How do you grip a surface that is charged in one place and greasy right next door? Our target, large ribosomal subunit protein uL22c from Pentapetalae, poses that problem with helices bearing arginines, carboxylates and hydrophobic side chains, beside a proline-containing loop. Our binder is an antibody Fv. Every structure and binding effect here comes from computation, with nothing measured.

The target: MLKKKKKNKKKEVYALGQYISMSAHKVRRVIDQIRGRSYEETLMILELMPYRACYPIFKLVYSAAANASYNRDSNKTNLIISKAEVNEGTTVKKLKPRARGRSYPIKRPTCHINIVVKDISLDK

The starting design: VH: QVQLQQSGPELEKPGASVKISCKASGYTSTRQRVNWVKQSHGKSLEWIGLISMSSGYASYNQKFRGKATLTVDKSSSTAYMDLLSLTSEDSAVYFCARYDSMDTDKEYWGSGTPVTVSS VL: DIELTQSPAIMSASPGEKVTMTCSASSSVYGIHWYQQKSGTSPKRWIYDTSNLDSGVPGRFSGSGSGNSYSLTISSVEAEDDATYYCQQHDTLPFTFGSGTKVEIK

This is the structural model for those sequences.
């Protein structure tokens, strides 16, 4: 029982992007397309889709796969996107100077992206 | 400013193949993506596929797998579509449309390549 | 594949009338494009990402919607608006087009 849990944790590799300067809504648009797909199919989608959010997601997926390959001796062809989540982050508030009646805040949304890759060859 | 030049009209026999080109002139980036779209006479638009100018990776509508093959030549900024085993149902106007992956506010269309498959 | 259903297929309008056409998606999408095509020409992207007018598009055009339901409205139609309008989803491969709404100006 404990060995199975520990083995499953070892075959999962994650990458976390924090405080990404993009709304969670815009990122979720892309995230929903890659969840559950193979690493190779995911890179193809991120290459082809016409959204700015593809770049930060690509970096995280690439990083997670590189870590799986380097640190866990995983073959990238055996990787799937087992988890892809985006959560609203803190809103970065910016104050515009300075009229009478003071500065008004401007809200800049941020989000956090969690990508987990799993080596499906270890399930067998 | 950016112009897409498509190859000229094609008249072919059933069973033949044709290669359609789409060449960009003017300033373009290798980050362009090229869509291919079919329009049969009097019918709606059908998306055939999409190819990256930078990587050559392509995605196809399953309806066109085995019918269409997409390739690119980065040095000439030209995209190609091969249509195989032509039938009368392949008679249509074929459009290319390009956008930059980093500036999706701009989209450029070619004028279309008519393909007629006799009989 | 996400199917886009456009309604009506054909409509007639007199200059100055307000017209509205719809695009319904079989699955929720985050946005759609609208294309205008006049006879004998290539399609032109007219409204991108639901509500943004492309360069040179007259202000009488507007787009709205979310999820499964989208619309294009012409507040006061003009003779030059005689064309077929297509919606396209670009969220999920394969990309798909609606069947079109032909607008005929009397």
């Amino acid at each position: 029982m404990l060995k199975k849990k520990k083995k499953n944790k070892k075959k999962e590799v994650y990458a976390l992007g924090q405080y990404i300067s993009m709304s969670a809504h815009k990122v979720r648009r892309v995230i929903d397309q890659i969840r559950g797909r193979s690493y190779e199919e995911t890179l193809m989608i991120l290459e082809l889709m016409p959204y700015r959010a593809c770049y930060p997601i690509f970096k995280l997926v690439y990083s997670a796969a590189a870590n799986a390959s380097y640190n866990r001796d995983s073959n990238k062809t055996n990787l799937i996107i087992s988890k892809a989540e985006v959560n609203e982050g803190t809103t970065v508030k910016k104050l515009k100077p300075r009229a009478r009646g003071r500065s008004y805040p401007i809200k800049r949304p941020t989000c956090h992206i969690n990508i987990v890759v799993k080596d499906i060859s270890l399930d067998k | 400013q950016v112009q897409l030049q498509q190859s000229g009209p094609e008249l072919e026999k059933p069973g033949a193949s044709v290669k359609i080109s789409c060449k960009a002139s003017g300033y373009t980036s290798t980050r362009q993506r090229v869509n291919w779209v079919k329009q049969s006479h009097g019918k709606s638009l059908e998306w055939i596929g999409l190819i990256s100018m930078s990587s050559g990776y392509a995605s196809y509508n399953q309806k066109f797998r085995g019918k269409a093959t997409l390739t690119v030549d980065k040095s000439s900024s030209t995209a190609y579509m091969d249509l195989l085993s032509l039938t009368s149902e392949d008679s249509a106007v074929y459009f290319c449309a390009r956008y930059d992956s980093m500036d999706t506010d701009k989209e450029y269309w070619g004028s279309g390549t008519p393909v007629t498959v006799s009989s | 594949d996400i199917e886009l259903t456009q309604s009506p297929a054909i409509m007639s309008a007199s200059p100055g009338e307000k017209v509205t056409m719809t695009c319904s998606a079989s699955s929720s999408v985050y946005g759609i494009h609208w294309y205008q095509q006049k006879s004998g020409t290539s399609p032109k992207r007219w409204i991108y990402d639901t509500s943004n007018l492309d360069s040179g598009v007259p202000g009488r055009f507007s787009g709205s919607g979310s999820g499964n339901s989208y619309s294009l409205t012409i507040s006061s139609v003009e003779a030059e608006d005689d064309a077929t309008y297509y919606c396209q989803q670009h969220d999920t491969l394969p990309f798909t087009f609606g069947s079109g709404t032909k607008v005929e100006i009397k």

Numbering runs sequentially along each chain. Binder residues are marked VH or VL, and unmarked ones belong to the target. Each candidate is compared with the baseline, the best design so far.

## Candidate 1

In comparison to the baseline, the binder carrying VH A58->S / VL G31->A shows essentially no change in predicted affinity. Before and after, VH 58 in CDR-H2 only grazes the target's M44 and L48, and VL 31 in CDR-L1 only grazes R29. Small additions at the fringe seem to matter little, and we keep neither.

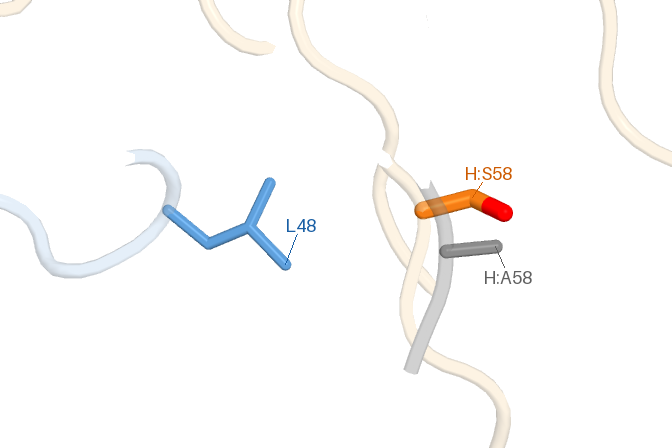
VH A58->S near the target's L48, with the old side chain gray, the new one orange and target residues blue. Dashes in these pictures mark polar contacts in a single prediction; the text goes by what most predictions agree on, which may be fewer bonds.

## Candidate 2

With VH R33->N / VH A58->S, predicted binding comes out stronger. In CDR-H1, the arginine forms a salt bridge with the target's E47 and a hydrogen bond to its backbone. Asparagine gives up the bridge but bonds to the backbones of both E47 and L48, which may suit a short amide. Elsewhere, VH D103 and VH D105 gain salt bridges to R52. VH 58 stays peripheral, though we never see the asparagine without that serine. Both swaps enter the baseline.

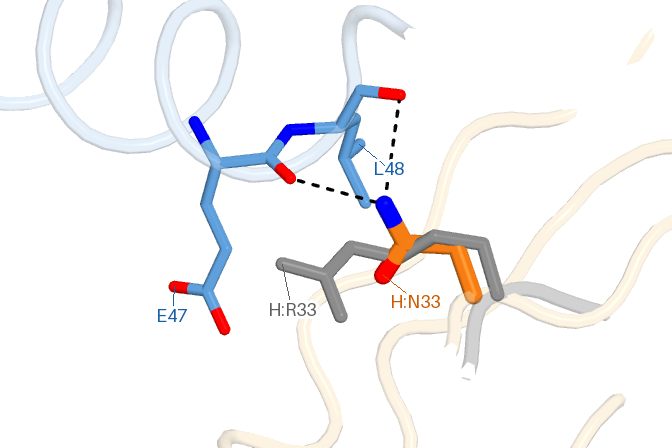
VH R33->N beside the target's E47 and L48.

## Candidate 3

Following VL D91->R, the binder is predicted to bind far more weakly. This CDR-L3 aspartate pairs with the target's R29 and hydrogen-bonds with Q33 and Y51. The variant cannot be placed reliably, but setting one positive charge against another is a likely cause. The aspartate stays.

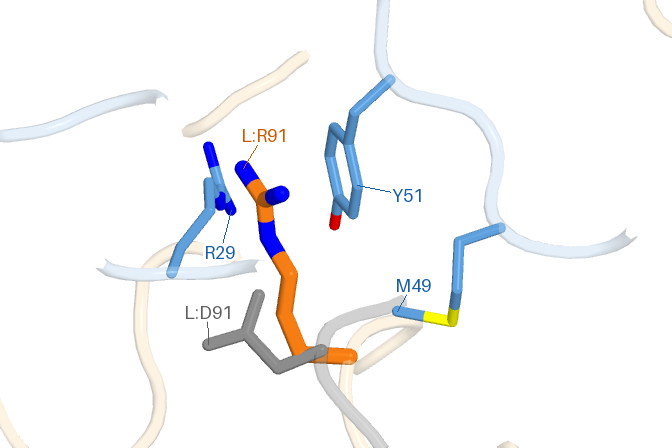
VL D91->R overlaid on the earlier pose, with the target's R29, M49 and Y51.

## Candidate 4

Next, the VL H90->M variant is expected to bind more tightly than the baseline. At this CDR-L3 position, both residues rest against the target's P50 and hydrogen-bond to Y51 through the backbone. Flexible, nonpolar methionine may fit the proline ring better. Nearby, VL D91 settles against R29 and VL T92 against Q33, while the salt bridges to R52 disappear. We carry the methionine forward.

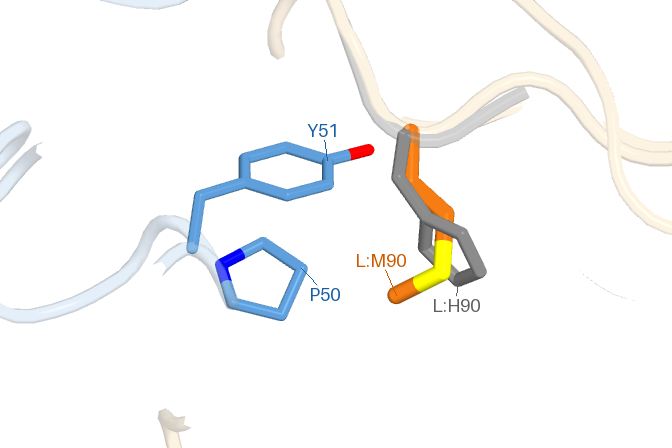
VL H90->M next to the target's P50 and Y51.

## Candidate 5

VL Y30->L / VL F95->W probably leaves the binder holding on far less tightly, according to the prediction. The CDR-L1 tyrosine lies across the target's H25, R28, R29 and D32, hydrogen-bonding to D32, and the CDR-L3 phenylalanine meets P50. No dependable pose emerges for the variant. Leucine lacks both ring and hydroxyl, and tryptophan may crowd the loop, so either could be responsible. We drop both.

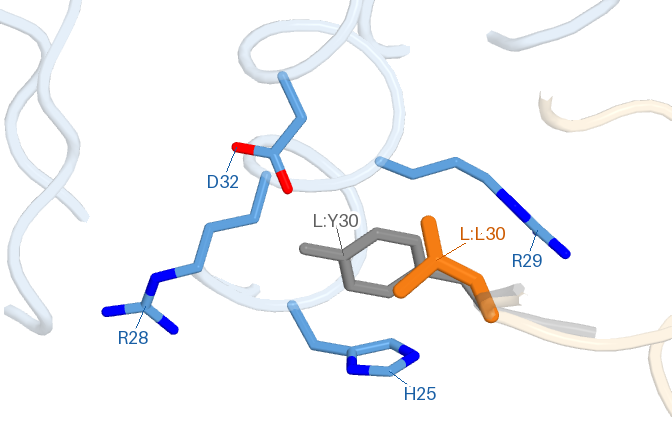
VL Y30->L overlaid on the earlier pose, with the target's H25, R28, R29 and D32.

## Candidate 6

Against the target, the VH S55->H / VH Y57->M variant performs worse in predicted binding. Locally, CDR-H2 looks fine: histidine adds a hydrogen bond to the target's E47, and methionine covers M44 and E47 as tyrosine does. But VH S54 loses its bond to E47, and VL L93 and VL F95 lose contact with L48 and P50, respectively. The new bond may come at the expense of the wider fit. The baseline stands.

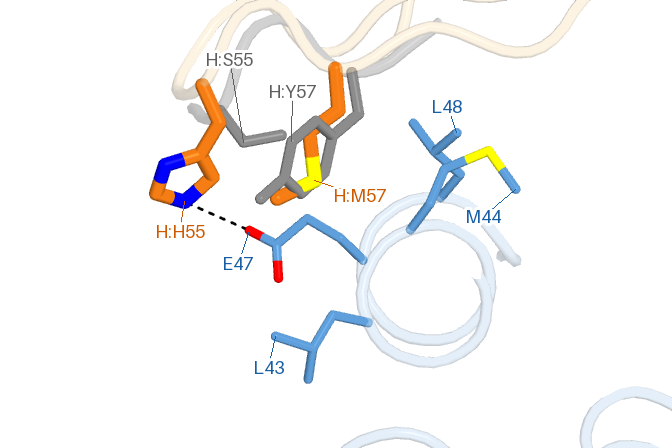
VH S55->H / VH Y57->M with the target's L43, M44, E47 and L48.

## Candidate 7

Compared with the baseline, the binder carrying VH D103->G / VL Y30->M shows a large loss of predicted affinity. Its pose is too uncertain to read. The CDR-H3 aspartate has no lasting target contact, so suspicion falls on losing the tyrosine's broad footprint, although glycine could also loosen CDR-H3. Neither swap is kept.

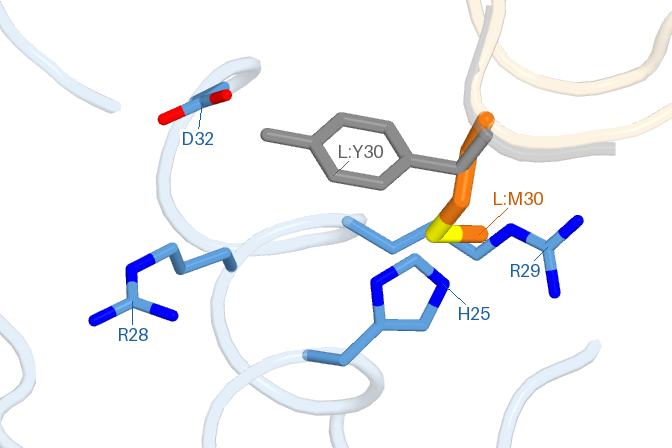
VL Y30->M overlaid on the earlier pose, facing the target's H25, R28, R29 and D32.

## Candidate 8

With VH S55->G / VH D103->P, computed binding comes out much weaker. Proline reaches the target's P50, Y51 and R52, where the aspartate has no stable contact. Meanwhile, glycine gives up the serine's contact with E47, and VL T92 slips off Q33. That loss of contact, altered loop shapes or the missing negative charge could outweigh the gain. We discard the pair.

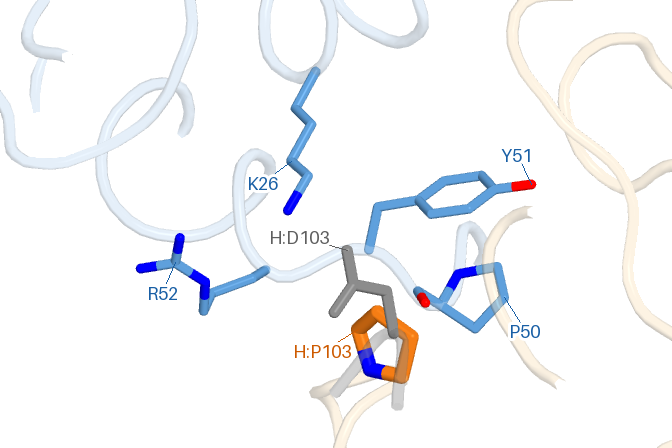
VH D103->P near the target's K26, P50, Y51 and R52.

## Candidate 9

After VH M102->D, the binder is predicted to bind about as strongly as before. You might expect a CDR-H3 carboxylate to pair with the target's R52, but it only brushes that arginine, just as methionine does. No salt bridge forms, and the methionine stays.

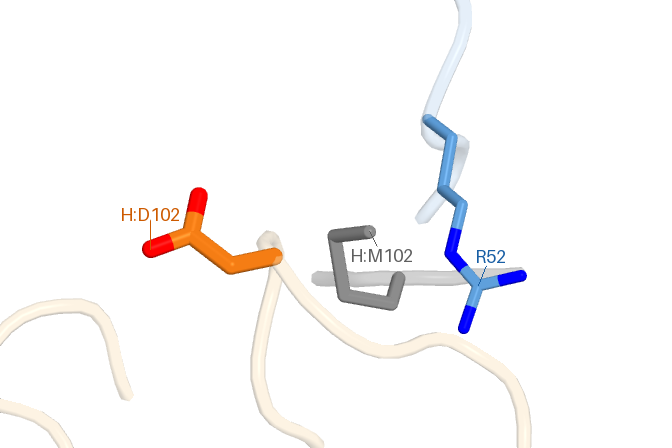
VH M102->D near the target's R52.

## Candidate 10

The VH S54->N / VH Y99->T variant is modelled as binding more tightly than the baseline. Notice that both positions lose contact: the hydrogen bond from VH 54 to the target's E47 goes, and VH 99 in CDR-H3 now only skims P50. However, VH S101 comes against P50 and makes a backbone-to-backbone hydrogen bond with R52, while VL F95 gains M49. Perhaps the smaller threonine lets CDR-H3 approach, though we cannot separate the swaps. Both join the baseline.

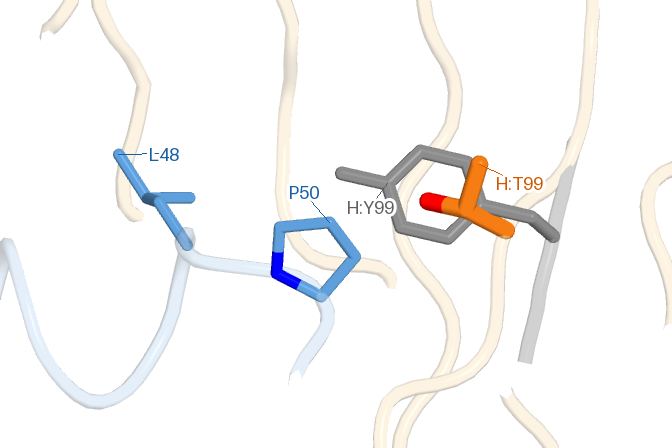
VH Y99->T with the target's L48 and P50.

## Candidate 11

VL T92->V probably leaves predicted binding about where it is. Valine has threonine's shape without the hydroxyl, so CDR-L3 loses its hydrogen bond and most of its contact with the target's Q33. That bond seems dispensable, or is offset as VH Y57 gains contact with L48. We retain threonine.

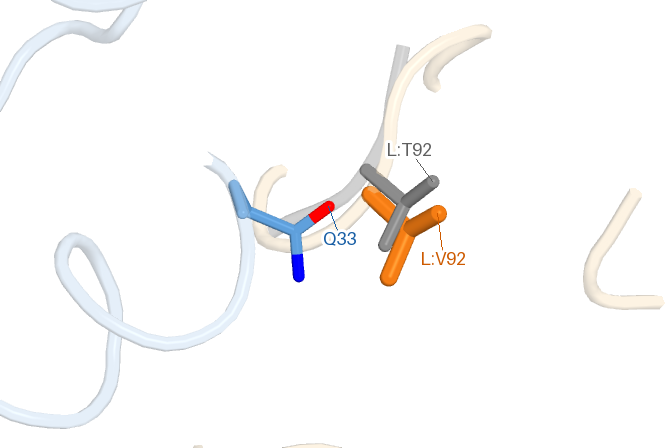
VL T92->V beside the target's Q33.

## Candidate 12

The VH M102->D / VL V29->L variant performs on par with the baseline in predicted affinity. Neither the aspartate nor the CDR-L1 leucine engages the target steadily. VH S101 loses its hold on P50 and R52, while VL D91 gains a backbone hydrogen bond with Q33. These shifts don't clearly explain the tie, and we adopt neither swap.

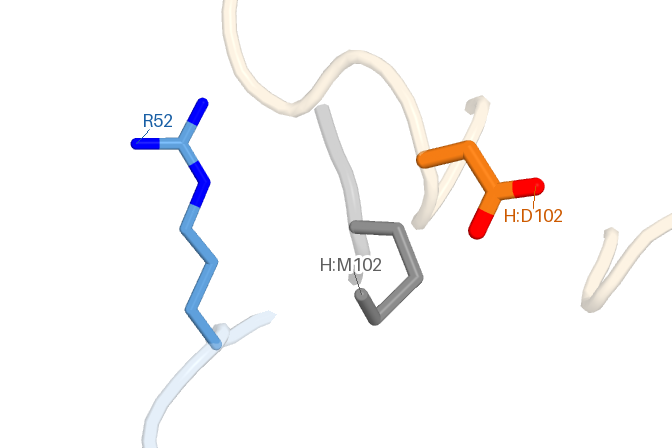
VH M102->D with the target's R52.

## Candidate 13

Relative to the baseline, the binder carrying VH S52->R shows a steep drop in predicted affinity. Arginine sounds like a natural partner for the target's E47, yet no salt bridge appears. It trades the CDR-H2 serine's hydrogen bond to that glutamate for one to its backbone, and VH N33 loses its own bond there. The long side chain probably disrupts a close-fitting polar network. Serine stays.

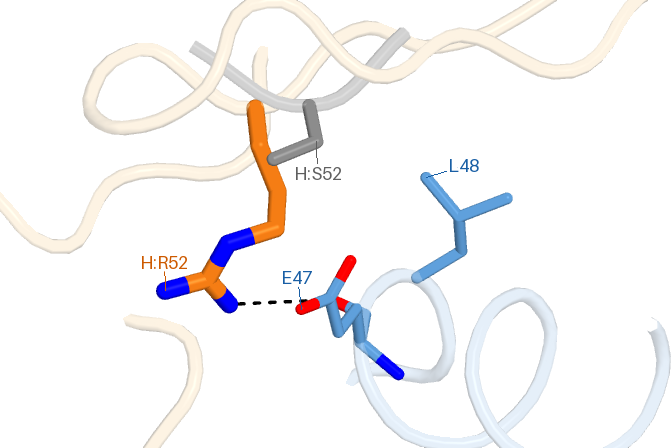
VH S52->R against the target's E47 and L48.

## Candidate 14

With VH I51->Y / VL Y30->F, predicted binding comes out far weaker. Phenylalanine covers the same helical patch as tyrosine but cannot hydrogen-bond to the target's D32. VH 51 has no steady target contact either way, yet its neighbor VH S52 loses E47, and VH N33 no longer rests against L48. Added bulk may distort CDR-H2, so we cannot blame the missing hydroxyl alone. Both swaps are set aside.

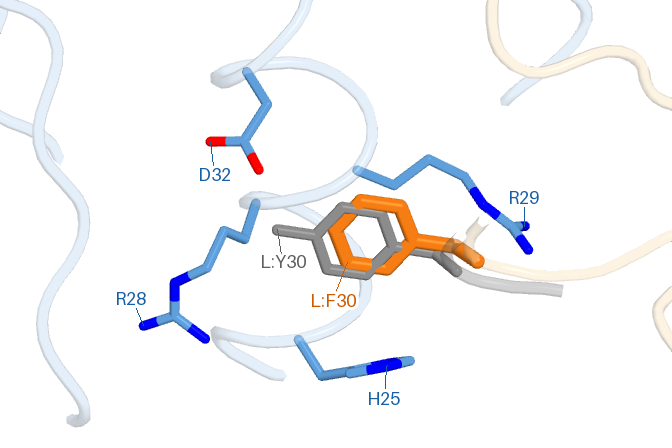
VL Y30->F with the target's H25, R28, R29 and D32.

## What the predictions favor

The best design is candidate 10, carrying VH R33->N / VH S54->N / VH A58->S / VH Y99->T / VL H90->M. Its predicted binding is far stronger than the starting design's, with moderate confidence in the modelled interface.

The final design: VH: QVQLQQSGPELEKPGASVKISCKASGYTSTRQNVNWVKQSHGKSLEWIGLISMNSGYSSYNQKFRGKATLTVDKSSSTAYMDLLSLTSEDSAVYFCARTDSMDTDKEYWGSGTPVTVSS VL: DIELTQSPAIMSASPGEKVTMTCSASSSVYGIHWYQQKSGTSPKRWIYDTSNLDSGVPGRFSGSGSGNSYSLTISSVEAEDDATYYCQQMDTLPFTFGSGTKVEIK

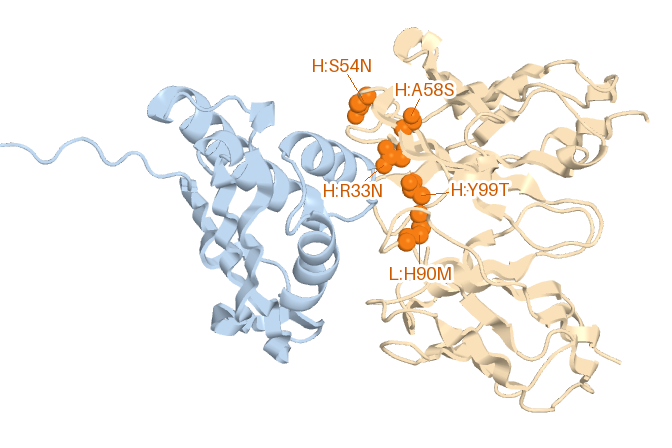
The whole final complex, with the target pale blue, the binder pale orange and side chains that differ from the start as orange spheres.

So what does this target want? Around its E47 and L48, the predictions favor short polar side chains, namely VH N33, VH S52 and VH S55, with VH Y57 covering M44. At M49 and P50, they favor nonpolar partners, VL F95 and VL M90, with room for VH S101 to approach the loop.

The target's R29 calls for negative charge, supplied by VL D91 and VL D49. The patch from H25 to D32 appears to prefer the ring and hydroxyl of VL Y30, although every replacement we see comes with a second swap.

The predictions argue against positive charge facing R29 and a long side chain at VH 52. They also offer nothing for an acid at VH 102, which is near an arginine but never pairs with it.